# A helical minibinder against E1B small T-antigen

How can a small protein grip a surface that is both oily and charged? This site on the E1B protein, small T-antigen, posed that problem by mixing tyrosines, a methionine and a tryptophan with an aspartate and several arginines. Burying nonpolar side chains is generally favorable, but stripping water from a charge is costly unless a partner takes its place.

The target sequence: MEYWSELQNYQSLRRLLELASARTSTCWRFCFGSTLSNVVYRVKQEYSSRFSELLARYPAVFVSLDLGHHVYFQEAVVRYLDFSTPGRAVSAIAFICFVLDRWSAQTRLSPGYTLDYLTMSLWRAMLRKRRVSGFSPARPPHGLDPVLEESELEEEENPRAGLDPPAE

The starting minibinder, 81 residues long: DKIELSPEELAVIIAELAKIIRDKRMNKHEFIEFLNELNDIFEELNISDDSFDTILFSIFGFFNIYLDIIKREEEGGGGKN

Predicted complex (target, then binder):
């Protein structure tokens, strides 16, 4: 079982994203992946169409990321990631991993840059949320399927506050 | 409670951190360790998350430009330290 403290470590988080990403072959993931990286990968694959729909709300996201306009991505996407339960945390990590795959496919920026930018975004977001809540589970409650039904309610709560891209 | 840095304070801090990165000729591993150290320092100083994130992403951008400059200097035959 992976401890939540491992998700607060930059290098562990970086490895998790890389293992779950399209950059890692199926054979390599089978041989060297953790239980968590395999779960993140499966969630990413199963919910790719929903993640694509969420990402479509931000049509300028990859142009902004390529230009180094970090505030747009951080305020519109990263600030609303939800780590309150293990299922939500897995879904948030899987979504960022999906963003990594899509960004990598179209950017001129290096593979190291894209991975490190998103790792830093996720690392800071997780540390910030744990400190703000002041109370986090010492252990995941259970390792069930992603709690996407709870995430359904997220759309009703989050999109109005700032997940919609700025209208031009 | 948390300290919010002004744009002027942010600019000074980013410039000073960029100088440290350049003067120490940090490689990627050293830079990642530097990020961990900064996180600990700024947590102790009770700096707001927004201010700290602005600093982090700014020096990350600088570091990637700096790596490109170092690579070009090595190709140009200038082996400066």
């Amino acid at each position: 079982m992976e401890y939540w403290s491992e998700l607060q470590n930059y290098q562990s988080l970086r490895r998790l994203l890389e293992l779950a990403s399209a950059r890692t072959s199926t054979c390599w993931r089978f041989c060297f992946g953790s239980t968590l990286s395999n779960v993140v990968y499966r969630v990413k694959q199963e919910y790719s169409s929903r993640f694509s729909e969420l990402l479509a709300r931000y049509p300028a996201v990859f142009v902004s990321l390529d230009l180094g306009h970090h505030v747009y991505f951080q305020e519109a996407v990263v600030r609303y990631l939800d780590f309150s339960t293990p299922g939500r945390a897995v879904s948030a990590i899987a979504f960022i991993c999906f963003v990594l795959d899509r960004w990598s496919a179209q950017t001129r920026l290096s593979p190291g840059y894209t991975l490190d930018y998103l790792t830093m975004s996720l690392w800071r977001a997780m540390l910030r949320k744990r400190r703000v809540s002041g109370f986090s589970p010492a252990r995941p409650p259970h390792g069930l399927d992603p709690v996407l039904e709870e995430s359904e309610l997220e759309e009703e709560e989050n999109p109005r506050a700032g997940l919609d891209p700025p209208a031009e | 409670d948390k300290i919010e840095l002004s744009p002027e304070e942010l600019a000074v801090i980013i410039a000073e951190l960029a100088k440290i990165i350049r003067d120490k000729r940090m490689n990627k591993h050293e830079f990642i360790e530097f990020l961990n150290e900064l996180n600990d320092i700024f947590e102790e100083l009770n700096i707001s998350d927004d201010s700290f994130d602005t600093i982090l992403f700014s020096i990350f951008g600088f570091f990637n430009i700096y790596l490109d400059i170092i690579k070009r200097e090595e190709e140009g035959g200038g082996g400066k330290n």

Every structure and binding outcome here was computed, and none was measured. Each mutant was made from the working design, meaning the best design up to that point, and compared with it.

## The middle of helix 3

With F57L+F60Y in the binder, the modelled interface deteriorated sharply. In the starting design, F57 lay against the target's H70, Q74, Y117 and M120, while F60 covered Y113, D116, Y117 and M120. The mutant could not be placed reliably on the target, so its contacts were unknown. One position had lost a ring and the other had gained a hydroxyl, and either change could have disturbed this shared patch.

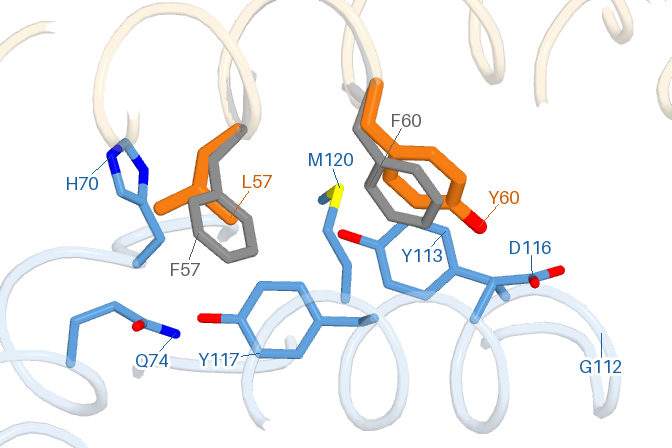
F57L+F60Y is laid onto the earlier design's pose, with old side chains in gray, new ones in orange, and target residues including Y113, Y117 and M120 in blue. The close-ups each come from a single predicted structure, whose polar contacts are dashed; only those that persist from model to model count as bonds in the text.

F57V alone was expected to give a much weaker binder. Again there was no dependable pose. Valine is short and branches close to the backbone, so it probably could not span the surface that phenylalanine had covered, from the target's H70 to M120.

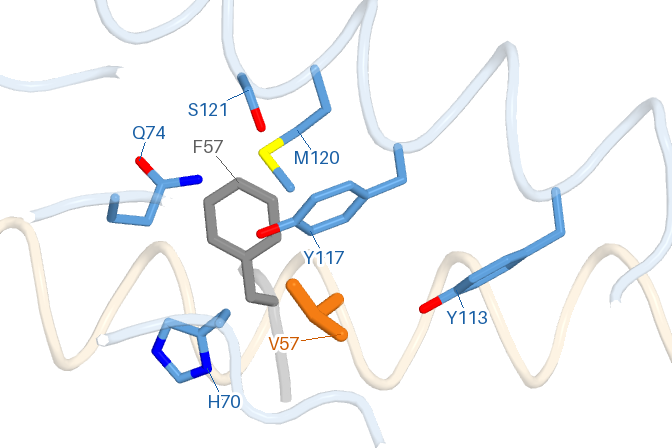
F57V is shown with target residues H70, Q74, Y117 and M120.

## Charged positions on helices 2 and 3

The modelled interface deteriorated with D53E. The binder's aspartate, on helix 3, had formed salt bridges with the target's R124 and R128, whereas the mutant's placement was uncertain. Glutamate carries the same charge one carbon farther out, which suggested that the location of the charge mattered as well as its sign.

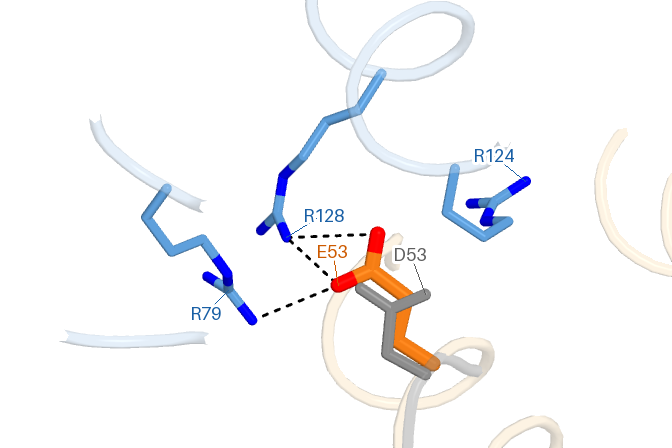
D53E appears beside the target's R79, R124 and R128.

K28L, on helix 2, was predicted to be a far weaker binder. The lysine had mixed surroundings, pairing with the target's D116 while sitting near the positive charge of R14. Leucine removed attraction and repulsion together, and no trustworthy pose emerged. Perhaps D116 needed a polar partner, which a hydrocarbon could not supply.

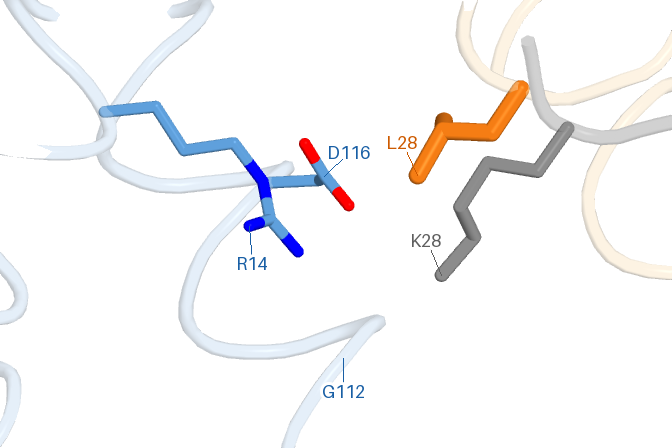
K28L is drawn with R14, G112 and D116 of the target.

## Aliphatic positions on helices 2 and 3

L56I left the modelled interface essentially unchanged. On helix 3, leucine had leaned on the target's R124. Isoleucine touched M120 instead, and the binder's D53 settled against R124. This looked like an even trade, and the starting sequence remained the working design.

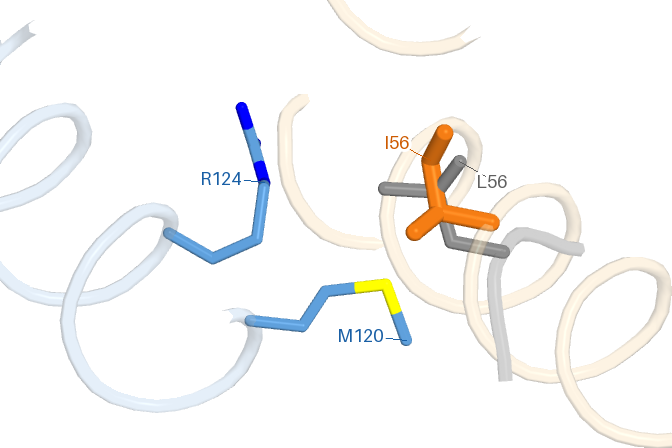
L56I is shown near target residues M120 and R124.

With I32Y, the modelled interface improved greatly. On helix 2, isoleucine had rested on the target's Y10 and Q11. Tyrosine kept those contacts and extended to R14 and D116, hydrogen bonding to both. A ring tipped with a hydroxyl plausibly suited this spot because it could cover surface while offering the charged groups a polar partner.

Elsewhere on the binder, E33 gained a hydrogen bond to the target's Q11, N36 bonded to the backbone of Y10, and L35 met M120. K28 gave up its salt bridge to D116, so that pairing appeared dispensable with tyrosine present, and F57 lost touch with H70 and Q74. I32Y was carried forward.

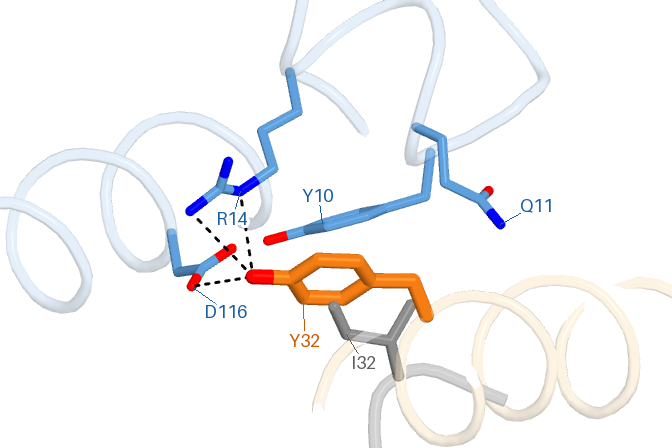
I32Y is displayed among the target's Y10, Q11, R14 and D116.

## The asparagines at positions 36 and 64

N36W made the modelled interface deteriorate severely. The binder's asparagine had touched the target's N9 and hydrogen bonded to Q11 and the backbone of Y10. With tryptophan, the prediction settled on no reliable arrangement. The large indole probably could not reproduce the amide's bonding geometry, and it may also have been too bulky.

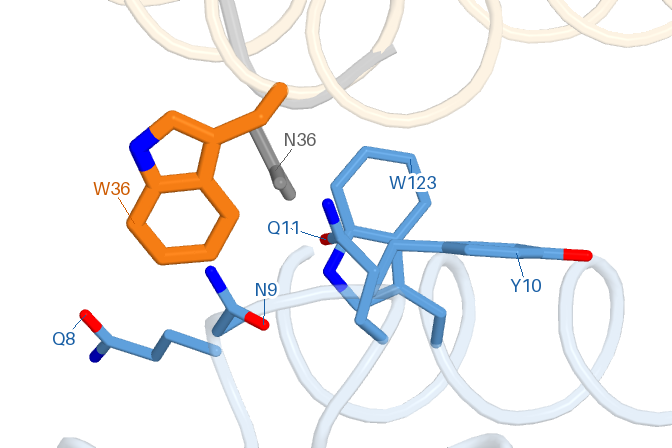
N36W is superimposed on the earlier design's pose, with target residues N9, Y10, Q11 and W123.

The N64Y mutant was expected to be a stronger binder. On helix 3, asparagine had contacted only the target's Y113. Tyrosine lay against G112, Y113 and D116, and hydrogen bonded to D116 and the backbone of G112. Farther away, the backbone of the binder's D49 gained a hydrogen bond to R128. As at position 32, the benefit seemed to come from combining broader packing with polar bonds. N64Y joined I32Y in the working design.

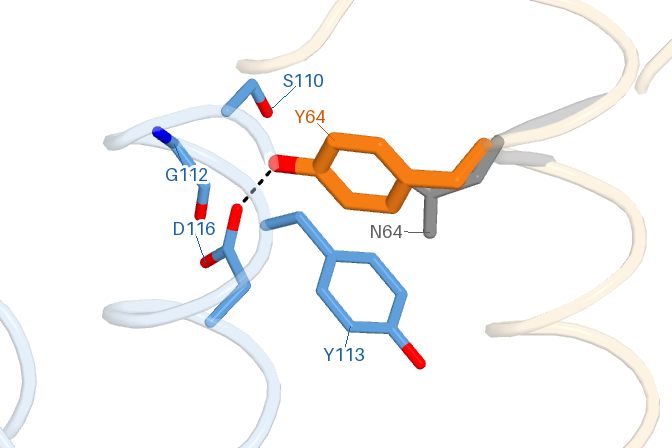
N64Y is shown with S110, G112, Y113 and D116 of the target.

## Along the length of helix 3

F52D+F60I gave what was expected to be a weaker binder. Aspartate at 52 kept the phenylalanine's contact with the target's R124 and added a salt bridge to it. Isoleucine at 60 still touched Y113, D116 and M120, but no longer Y117. The binder's N39 gained a hydrogen bond to R124, while L35 lost W123, and D49 and D50 lost their polar bonds to R128. The new salt bridge evidently did not offset the losses, although neither mutation could be blamed individually.

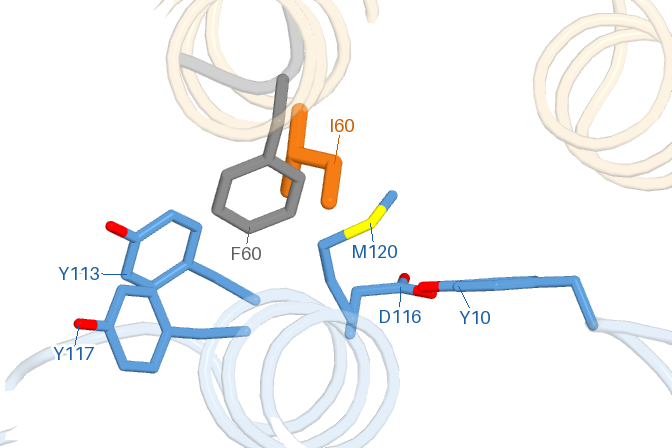
F60I, from F52D+F60I, is drawn with target residues Y113, D116, Y117 and M120.

On making Y64H, the modelled interface deteriorated. Histidine retained the contacts with the target's Y113 and D116, including the hydrogen bond to D116, but neither touched G112 nor bonded to its backbone. The longer reach of tyrosine was therefore a likely part of its advantage over both histidine and asparagine.

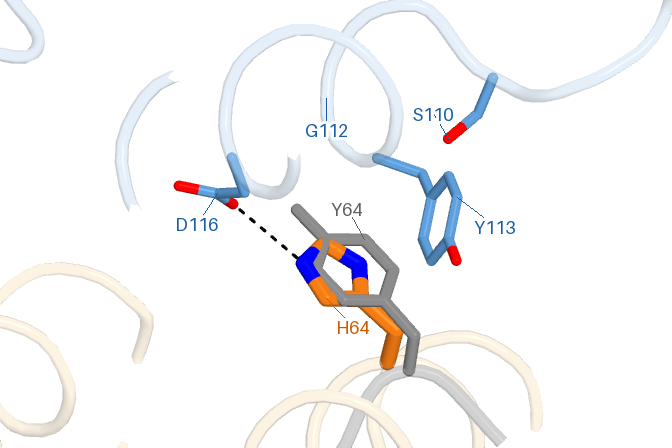
Y64H appears alongside the target's G112, Y113 and D116.

D50E made no appreciable difference to the modelled interface. The binder's aspartate had paired with the target's R128, whereas glutamate found no lasting partner. The backbone bond from D49 to R128 also disappeared, as did the packing of D53 against R124. These interactions apparently contributed little, and the working design kept D50.

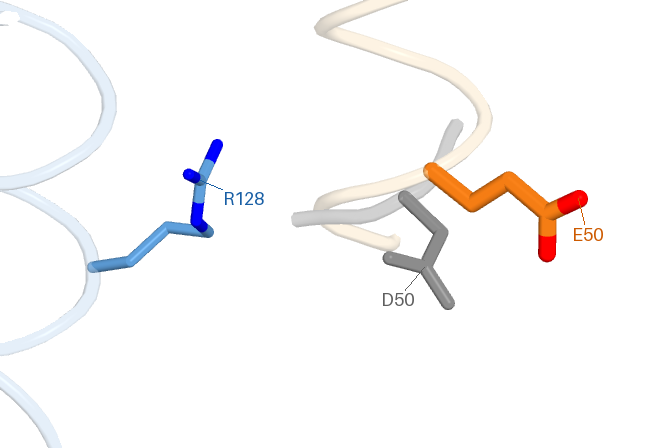
D50E is shown with the target's R128.

## The middle of helix 2

A much weaker binder was predicted for N36S. Serine lost the asparagine's contact with the target's N9 and its hydrogen bonds to Y10 and Q11, and merely grazed W123. Across the interface, the binder's N39 and F57 gained contacts, while D49, D50 and D53 lost some. Since a smaller and a larger residue had both fared badly, position 36 seemed to depend on the particular length and bonding pattern of asparagine.

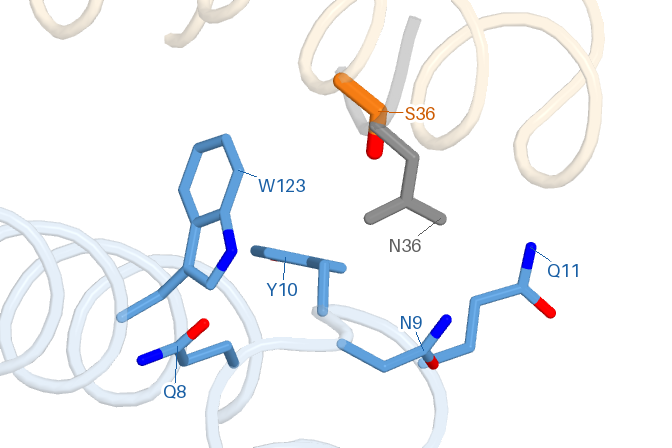
N36S is displayed with target residues N9, Y10, Q11 and W123.

## Helix 3 opposite the target's Y113 to R128

With D50W+F60I, the modelled interface deteriorated. Tryptophan exchanged the salt bridge to the target's R128 for contact with V71, and isoleucine at 60 again missed Y117. The binder's N36 lost its hydrogen bond to Q11, and D49 its backbone bond to R128. New links from N39 to R124, F57 to Q74 and Y64 to R14 did not appear to compensate. F60I was now common to two weaker predictions, which made it a suspect, but it was never tested alone.

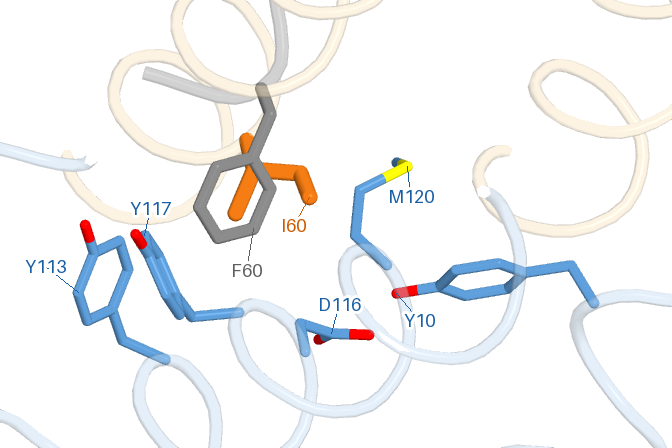
F60I, from D50W+F60I, is shown beside the target's Y113, D116, Y117 and M120.

F57I was expected to be a far weaker binder. In the working design, phenylalanine had rested on the target's Y117 and M120, whereas isoleucine touched H70 and M120. The binder's L35 also lost M120, and D49 and D50 lost polar bonds to R128, although F60 reached Y10 and N39 bonded to R124. Together with F57V, this suggested that position 57 needed the broad aromatic ring, and that being hydrophobic was not enough.

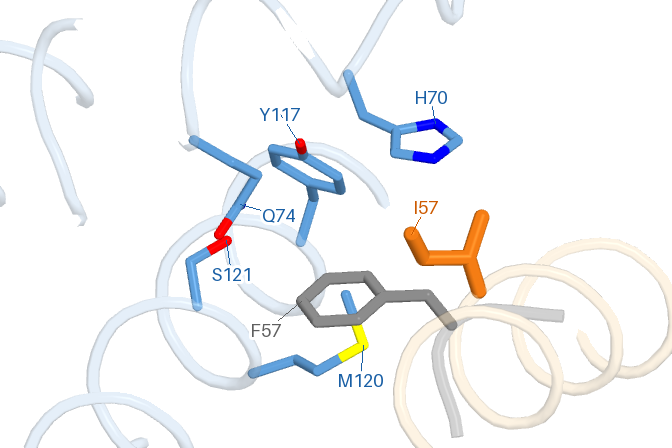
F57I is drawn among target residues H70, Q74, Y117, M120 and S121.

With F52I+F60L, the modelled interface improved. Like the phenylalanines they replaced, I52 lay against the target's R124, and L60 against Y113, D116, Y117 and M120. R124 gained a hydrogen bond from the binder's N39 and a salt bridge from E43, and F57 regained H70. Meanwhile, D49 and D50 lost polar bonds to R128, and D53 stopped packing against R124.

Leucine branches farther from the backbone than isoleucine, which may have let it keep Y117. Still, the contacts did not clearly explain the gain, and neither mutation could take the credit alone. Both were carried forward.

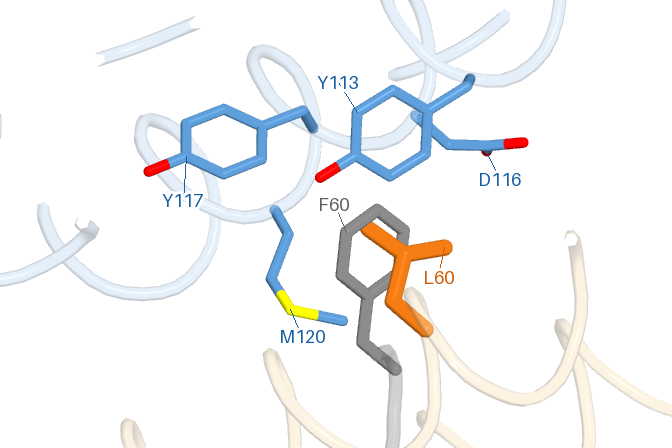
F60L, from F52I+F60L, appears with Y113, D116, Y117 and M120 of the target.

## The interface as a whole

The best design overall carried I32Y+F52I+F60L+N64Y. Its interface was predicted with confidence, and it was expected to be a far stronger binder than the starting design.

Its sequence: DKIELSPEELAVIIAELAKIIRDKRMNKHEFYEFLNELNDIFEELNISDDSIDTILFSILGFFYIYLDIIKREEEGGGGKN

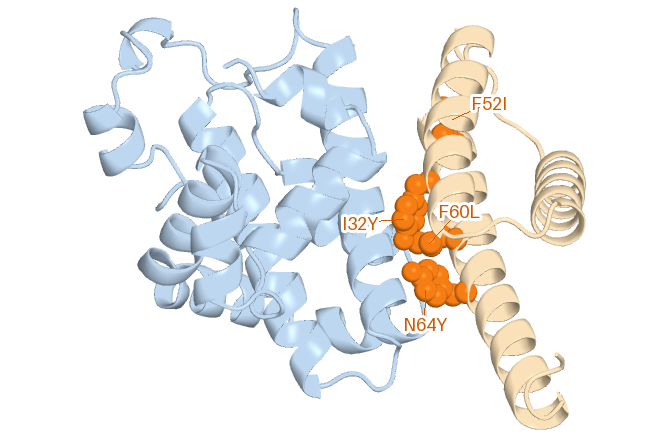
The whole final complex is shown with the target in pale blue, the binder in pale orange, and side chains that differ from the start as orange spheres.

What did this target want from a binder? The predictions favored tyrosines at binder positions 32 and 64, both bonding to the target's D116, with one reaching R14 and the other the backbone of G112. They favored asparagine at 36, facing Y10 and Q11, and phenylalanine at 57, over Y117 and M120. Leucine served at 60 when paired with isoleucine at 52. The binder's acidic E43, D49 and D53 met the target's arginines, although only 53 was varied, and there aspartate was preferred to glutamate. Positions 50 and 56 tolerated conservative swaps.

The predictions argued against aliphatic residues at 57, serine or tryptophan at 36, histidine at 64 and, less certainly, isoleucine at 60. Leucine at 28 was also disfavored, at least before Y32 was present. Overall, they favored a binder that covered the nonpolar patch closely and placed polar groups at just the distance needed to meet the charges and backbone around it.